The starting design was a 125-residue nanobody, set against the T9SS type A sorting domain-containing protein of Aquimarina sp. RZ0, or possibly one domain of it. All structures and binding changes here are a computational model's predictions, not observations.

Target sequence: MLMFVLYIIDNNDTFDGINIYPNPIISTISISLEEINDSSVQIMNIIGNVIIDKKMESKMTHIDLQDMPKGMYLMRIRSNNKTVIKKVIKE

Starting nanobody: QVQLVESGGGSVQAGGSLRLSCAASGYIDGVIQMGWFRQAPGKEREGVAALIPVFDITYYADSVKGRFTVSLDNAKNTVYLQMNSLKPEDTALYYCAASETPGGGVPPPETVNYWGQGTQVTVSA

Residues are numbered sequentially along each chain, with no antibody numbering scheme. The nanobody rested all three CDR loops on a patch of target strands and adjoining loops. In CDR1, Y27 and D29 lay near the target's T83, while I32 leaned on its L74 and I85. In CDR2, V54 and F55 covered an area around the target's M72, L74 and K87. In CDR3, E100 met the target's R76 and R78, and P102 sat against its M44, I46 and G48.

Each trial made one or more replacements in the template, meaning the best design up to that point.

## Trial 1: G30V

The binder's G30, in CDR1, only grazed the target's R76, T83 and I85. With valine there, predicted binding stayed about the same, and the template was kept. The pose shifted, but V30 still just brushed R76 and T83. A small hydrophobic side chain apparently had little to offer these polar neighbours.

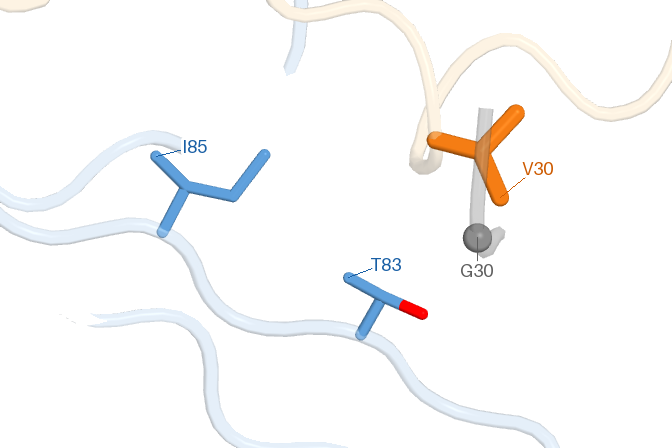
G30V near the target's T83 and I85, with the old residue in gray, the new one in orange and target residues in blue. In every panel, a dashed line is a polar contact in that particular model; some don't hold up in repeat predictions, and the text doesn't count them.

## Trial 2: P102L

P102 in the binder's CDR3 rested against the target's M44, I46 and G48. Leucine left the modelled interaction essentially unchanged and was not adopted. It touched the same residues, while the binder's I32 picked up contact with the target's R76. This spot seemed to accept a nonpolar side chain without needing proline's ring.

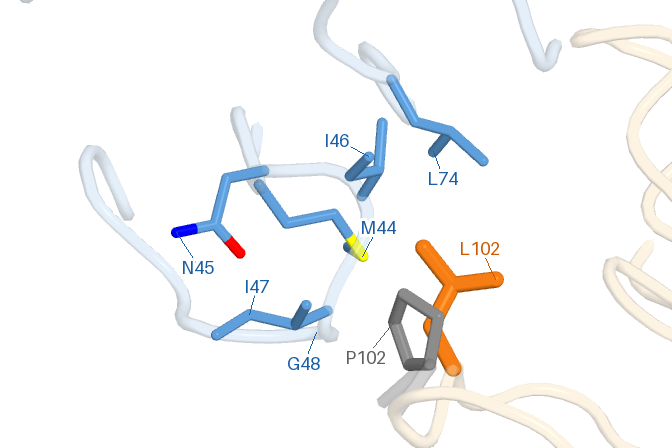
P102L beside the target's M44, I46, G48 and L74.

## Trial 3: V54W

The binder's V54, in CDR2, lay against the target's K86 and K87. The tryptophan variant was predicted to bind more weakly and was dropped. The model could not place it reliably, so its contacts are unknown. Possibly the large indole did not fit where a compact valine had.

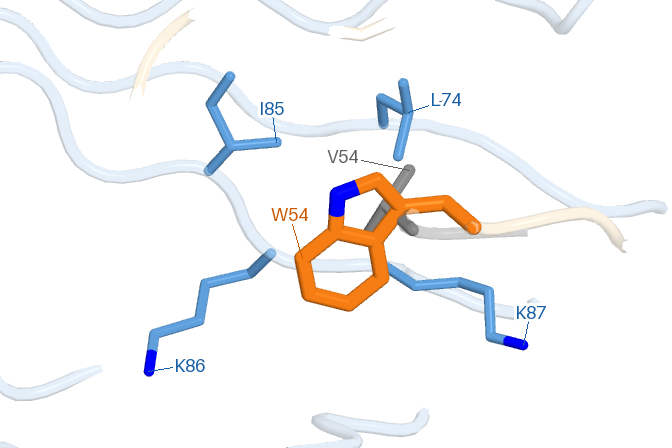
V54W with the target's L74, I85, K86 and K87.

## Trial 4: D29A/E100V/G104R

In the binder, D29 touched the target's T83 and G104 skimmed its I47. E100 made a backbone hydrogen bond to the target's R76 and a salt bridge with R78. The modelled interaction got weaker, and the template stood. No dependable pose emerged. Removing two acids and adding an arginine may have suited this positively charged surface poorly, though no single replacement can be blamed.

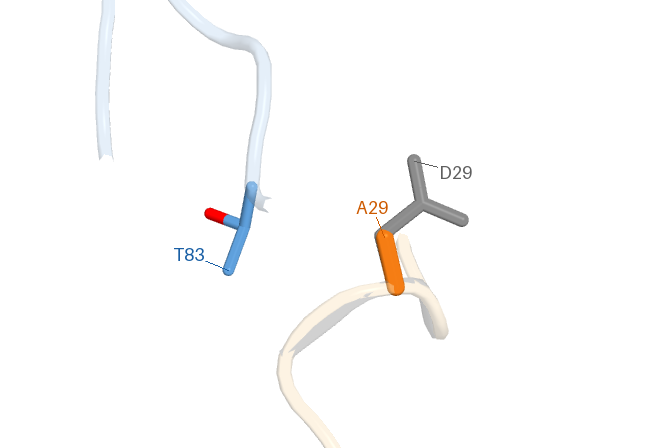
D29A near the target's T83, with the variant laid onto the earlier design's pose.

## Trial 5: I57P

I57, in the binder's CDR2, had only a glancing contact with the target's I46. Proline made the predicted binding much weaker, with no trustworthy pose, and was rejected. So slight a contact does not explain the loss. Proline restricts the backbone and lacks an amide hydrogen, so it may have distorted the loop carrying V54 and F55.

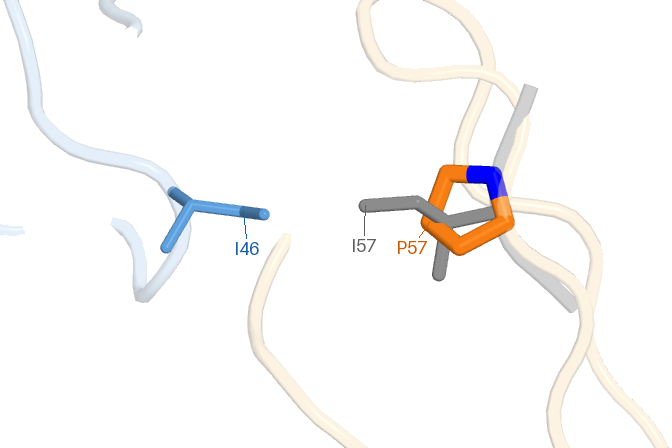
I57P near the target's I46, with the variant laid onto the earlier design's pose.

## Trial 6: Y27E/F55S/P102V

The binder's Y27 hydrogen-bonded to the target backbone at N81 and T83. F55 nestled among the target's I46, M72, Y73, L74 and K87, and P102 met its M44, I46 and G48. This variant was predicted to bind far more weakly and was discarded. Its placement was uncertain. A small, polar serine would plausibly leave the hydrophobic patch under position 55 uncovered, but all three loops changed at once.

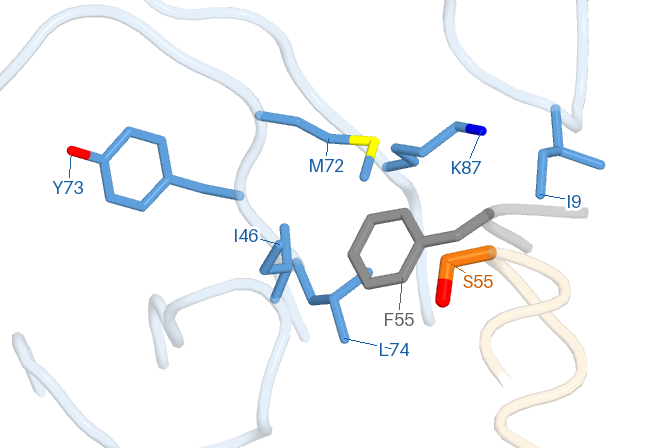
F55S among the target's I46, M72, Y73, L74 and K87.

## Trial 7: G30D

The binder's G30 was still making only faint contact with the target's R76, T83 and I85. With aspartate, the modelled interaction got stronger, and this design became the template.

D30 formed salt bridges with the target's R76 and R78 and a backbone hydrogen bond to R76. It also lay against T83 and hydrogen-bonded to it. Elsewhere, the binder's I32 reached R76 and P102 gained a backbone-to-backbone hydrogen bond with the target's G48, while E100 lost its salt bridge to R78. Since valine had made no difference here, the gain probably came from placing a negative charge beside the arginines, more than from filling space.

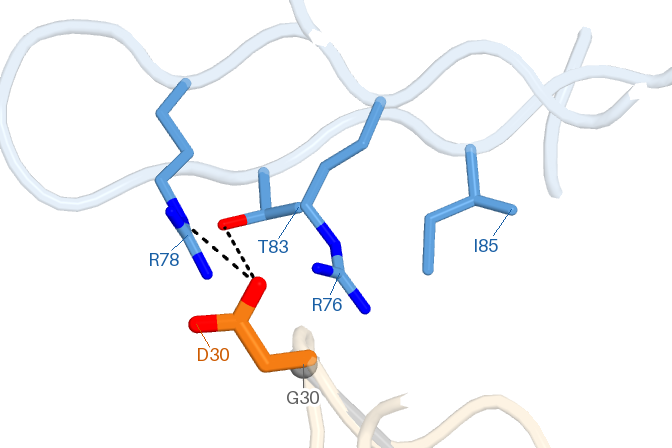
G30D with the target's R76, R78, T83 and I85, the old binder laid onto the new pose.

## Trial 8: Y27M/D30N/P53V

In the new template, Y27 hydrogen-bonded to the backbone of the target's N81, D30 engaged its R76, R78 and T83, and P53 had no consistent target contact. Predicted binding weakened, so the replacements were not kept.

N30 hydrogen-bonded to R78 and still touched T83, but the salt bridges were gone. Neither M27 nor V53 held a lasting contact. The binder's I32 traded the target's L74 for M44, P102 gained L74, and V54 came away from K86 and K87. Asparagine is close to aspartate in shape, so the missing charge is a likely contributor, though the other replacements may have mattered too.

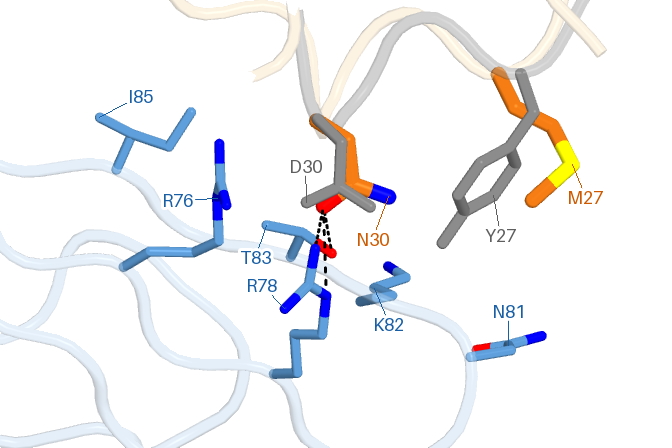
D30N and Y27M with the target's R76, R78, N81 and T83.

## Trial 9: D30W/G103M/G104Y

The binder's D30 paired with the target's R76 and R78, while G103 and G104 in CDR3 lightly brushed its I46 and I47. The modelled interaction became much weaker, and the template stayed. The model found no convincing arrangement. Tryptophan cannot form aspartate's salt bridges, and bulky residues in place of glycines may have crowded or reshaped CDR3. These effects cannot be separated.

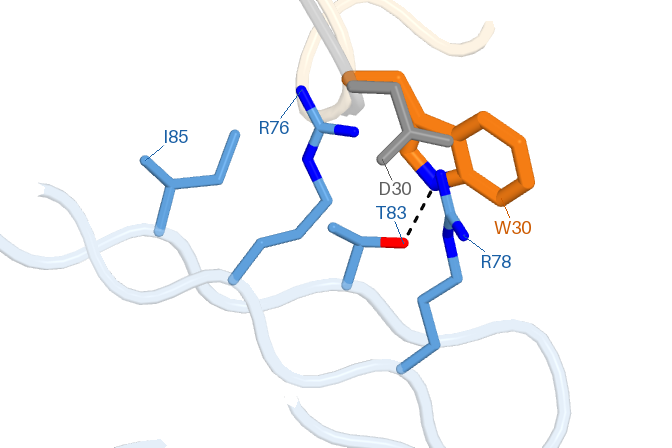
D30W beside the target's R76, R78, T83 and I85.

## Trial 10: L51V

L51, in the binder's CDR2, made no sustained contact with the target. Shortening it to valine had no appreciable effect on predicted binding, and leucine was retained. V51 also stayed off the target, as might be expected of a conservative change outside the contact surface.

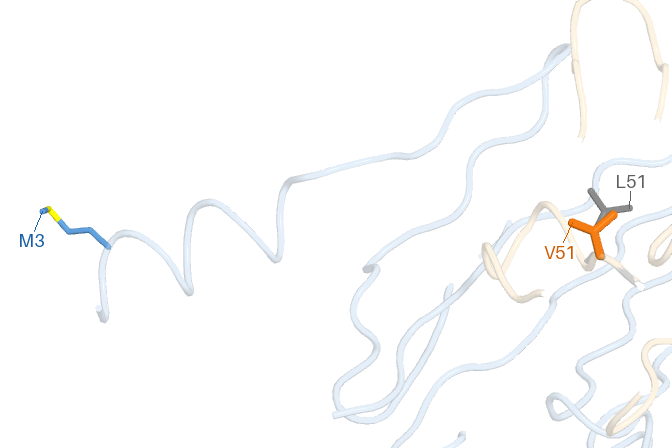
L51V, shown with the target's M3.

## Trial 11: D30Q/F55Y/P102I

The binder's D30 bridged the target's R76 and R78, and F55 covered the patch around its M72 and L74. P102 touched the target's I46 and G48, with a backbone hydrogen bond to the latter. The combination was predicted to bind much more weakly and was set aside. Without a reliable pose, the cause is open. Glutamine removed the charge, tyrosine brought a hydroxyl to a largely nonpolar patch, and isoleucine's branching may have altered CDR3.

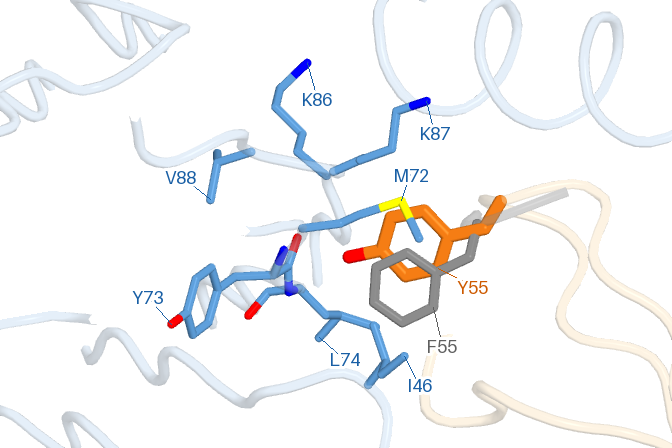
F55Y near the target's I46, M72, Y73, L74 and K87, with the variant laid onto the earlier design's pose.

## Trial 12: F55R

The ring of the binder's F55 sat against the target's I46, M72, Y73, L74 and K87. Arginine weakened the modelled interaction sharply and was not carried forward. The complex could not be modelled with confidence, but this time only one residue had changed. A positive charge was probably unwelcome among hydrophobic side chains and next to a lysine.

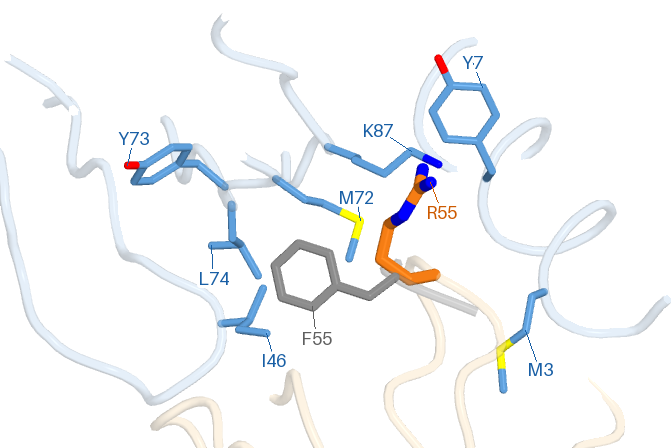
F55R near the target's I46, M72, Y73, L74 and K87, with the variant laid onto the earlier design's pose.

## Trial 13: D56S

The binder's D56, in CDR2, made marginal contact with the target's M3. The serine variant was predicted to bind about as tightly, leaving the template as it was. S56 had no persistent target contact. Unlike D30, this aspartate had no salt bridge to lose, which may be why it was dispensable.

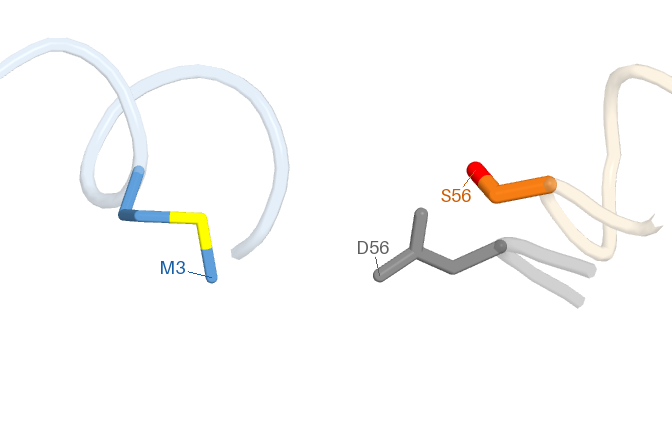
D56S near the target's M3.

## Trial 14: F55L

The binder's F55 still occupied the patch formed by the target's I46, M72, Y73, L74 and K87. With leucine, the design was predicted to bind more tightly, and it took over as the template.

L55 kept those contacts except for Y73. The binder's I32 gained the target's M44 and lost R76, and P102 gained L74. An aromatic ring was evidently unnecessary. A smaller side chain that remained hydrophobic may have let the neighbouring loops settle better against the surface.

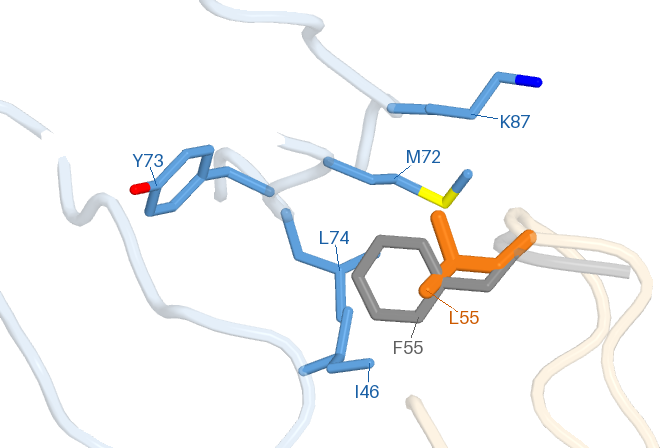
F55L among the target's I46, M72, Y73, L74 and K87.

## Trial 15: E100T

The binder's E100 now held the target's R76 only through a backbone hydrogen bond. Threonine left predicted binding roughly level, and the template did not change. T100 preserved that bond, while the binder's D30 gained close contact with R76 and lost its hydrogen bond to the target's T83. With D30 already serving the arginines, the glutamate's charge appeared to add little.

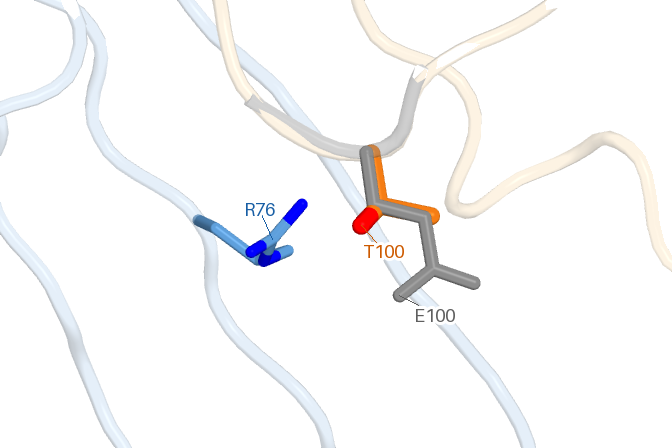
E100T beside the target's R76.

## Trial 16: Y27H/E100T/T101L

In this template, Y27 hydrogen-bonded to the target's T83, E100 made its backbone bond to R76, and T101 had no regular target contact. The modelled interaction got stronger, and all three replacements were carried forward.

L101 lay against the target's M44, T100 kept the bond to R76, and H27 only grazed N81. The binder's D29 gained a hydrogen bond to the backbone of T83. Leucine meeting methionine is an appealing hydrophobic explanation, and E100T alone had been neutral. However, neither T101L nor Y27H was tried separately, so the credit belongs to the set.

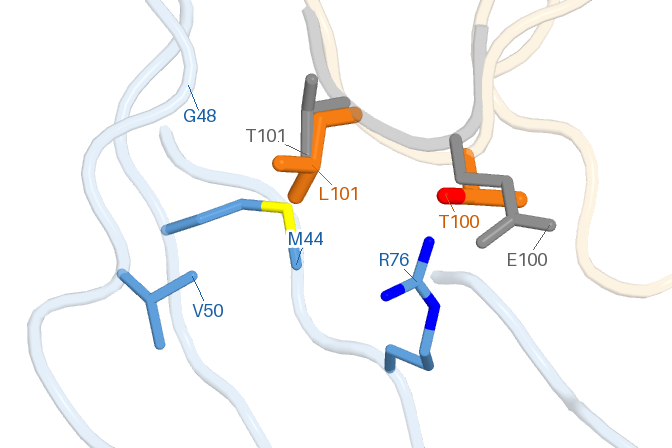
T101L and E100T with the target's M44, G48, V50 and R76.

## The best design and what the target wants

The best design overall carried Y27H/G30D/F55L/E100T/T101L. It was predicted to bind far more tightly than the starting nanobody, with a confidently modelled interface.

Final nanobody: QVQLVESGGGSVQAGGSLRLSCAASGHIDDVIQMGWFRQAPGKEREGVAALIPVLDITYYADSVKGRFTVSLDNAKNTVYLQMNSLKPEDTALYYCAASTLPGGGVPPPETVNYWGQGTQVTVSA

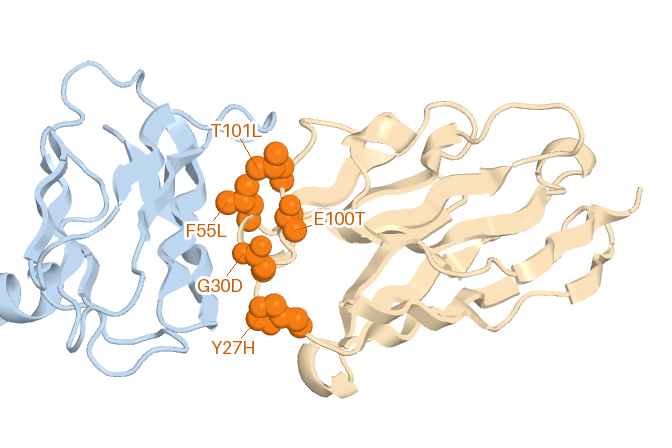
The whole final complex, with the target in pale blue, the binder in pale orange and side chains that differ from the start as orange spheres.

The predictions favor a binder that serves two neighbouring surfaces. At the target's R76, R78 and T83, they favor aspartate at binder position 30, short and negatively charged, with D29 alongside at T83. Across the target's hydrophobic M44, I46, M72, L74 and I85, they favor moderately sized nonpolar side chains. Leucine at binder position 55 has the most direct support, and I32, V54, L101 and P102 complete the cover. Leucine served about as well as proline at 102.

CDR3 also contributes through its backbone, with the binder's T100, P102 and G104 hydrogen-bonding to the target's R76, G48 and I46 respectively. Binder positions 51, 56 and 100 tolerated modest single replacements.

The predictions argue against arginine at binder position 55, tryptophan at 54 and proline at 57. Giving up the charge at 30, putting serine or tyrosine at 55, and enlarging the glycines at 103 and 104 also look risky, although those changes were only seen in combination with others.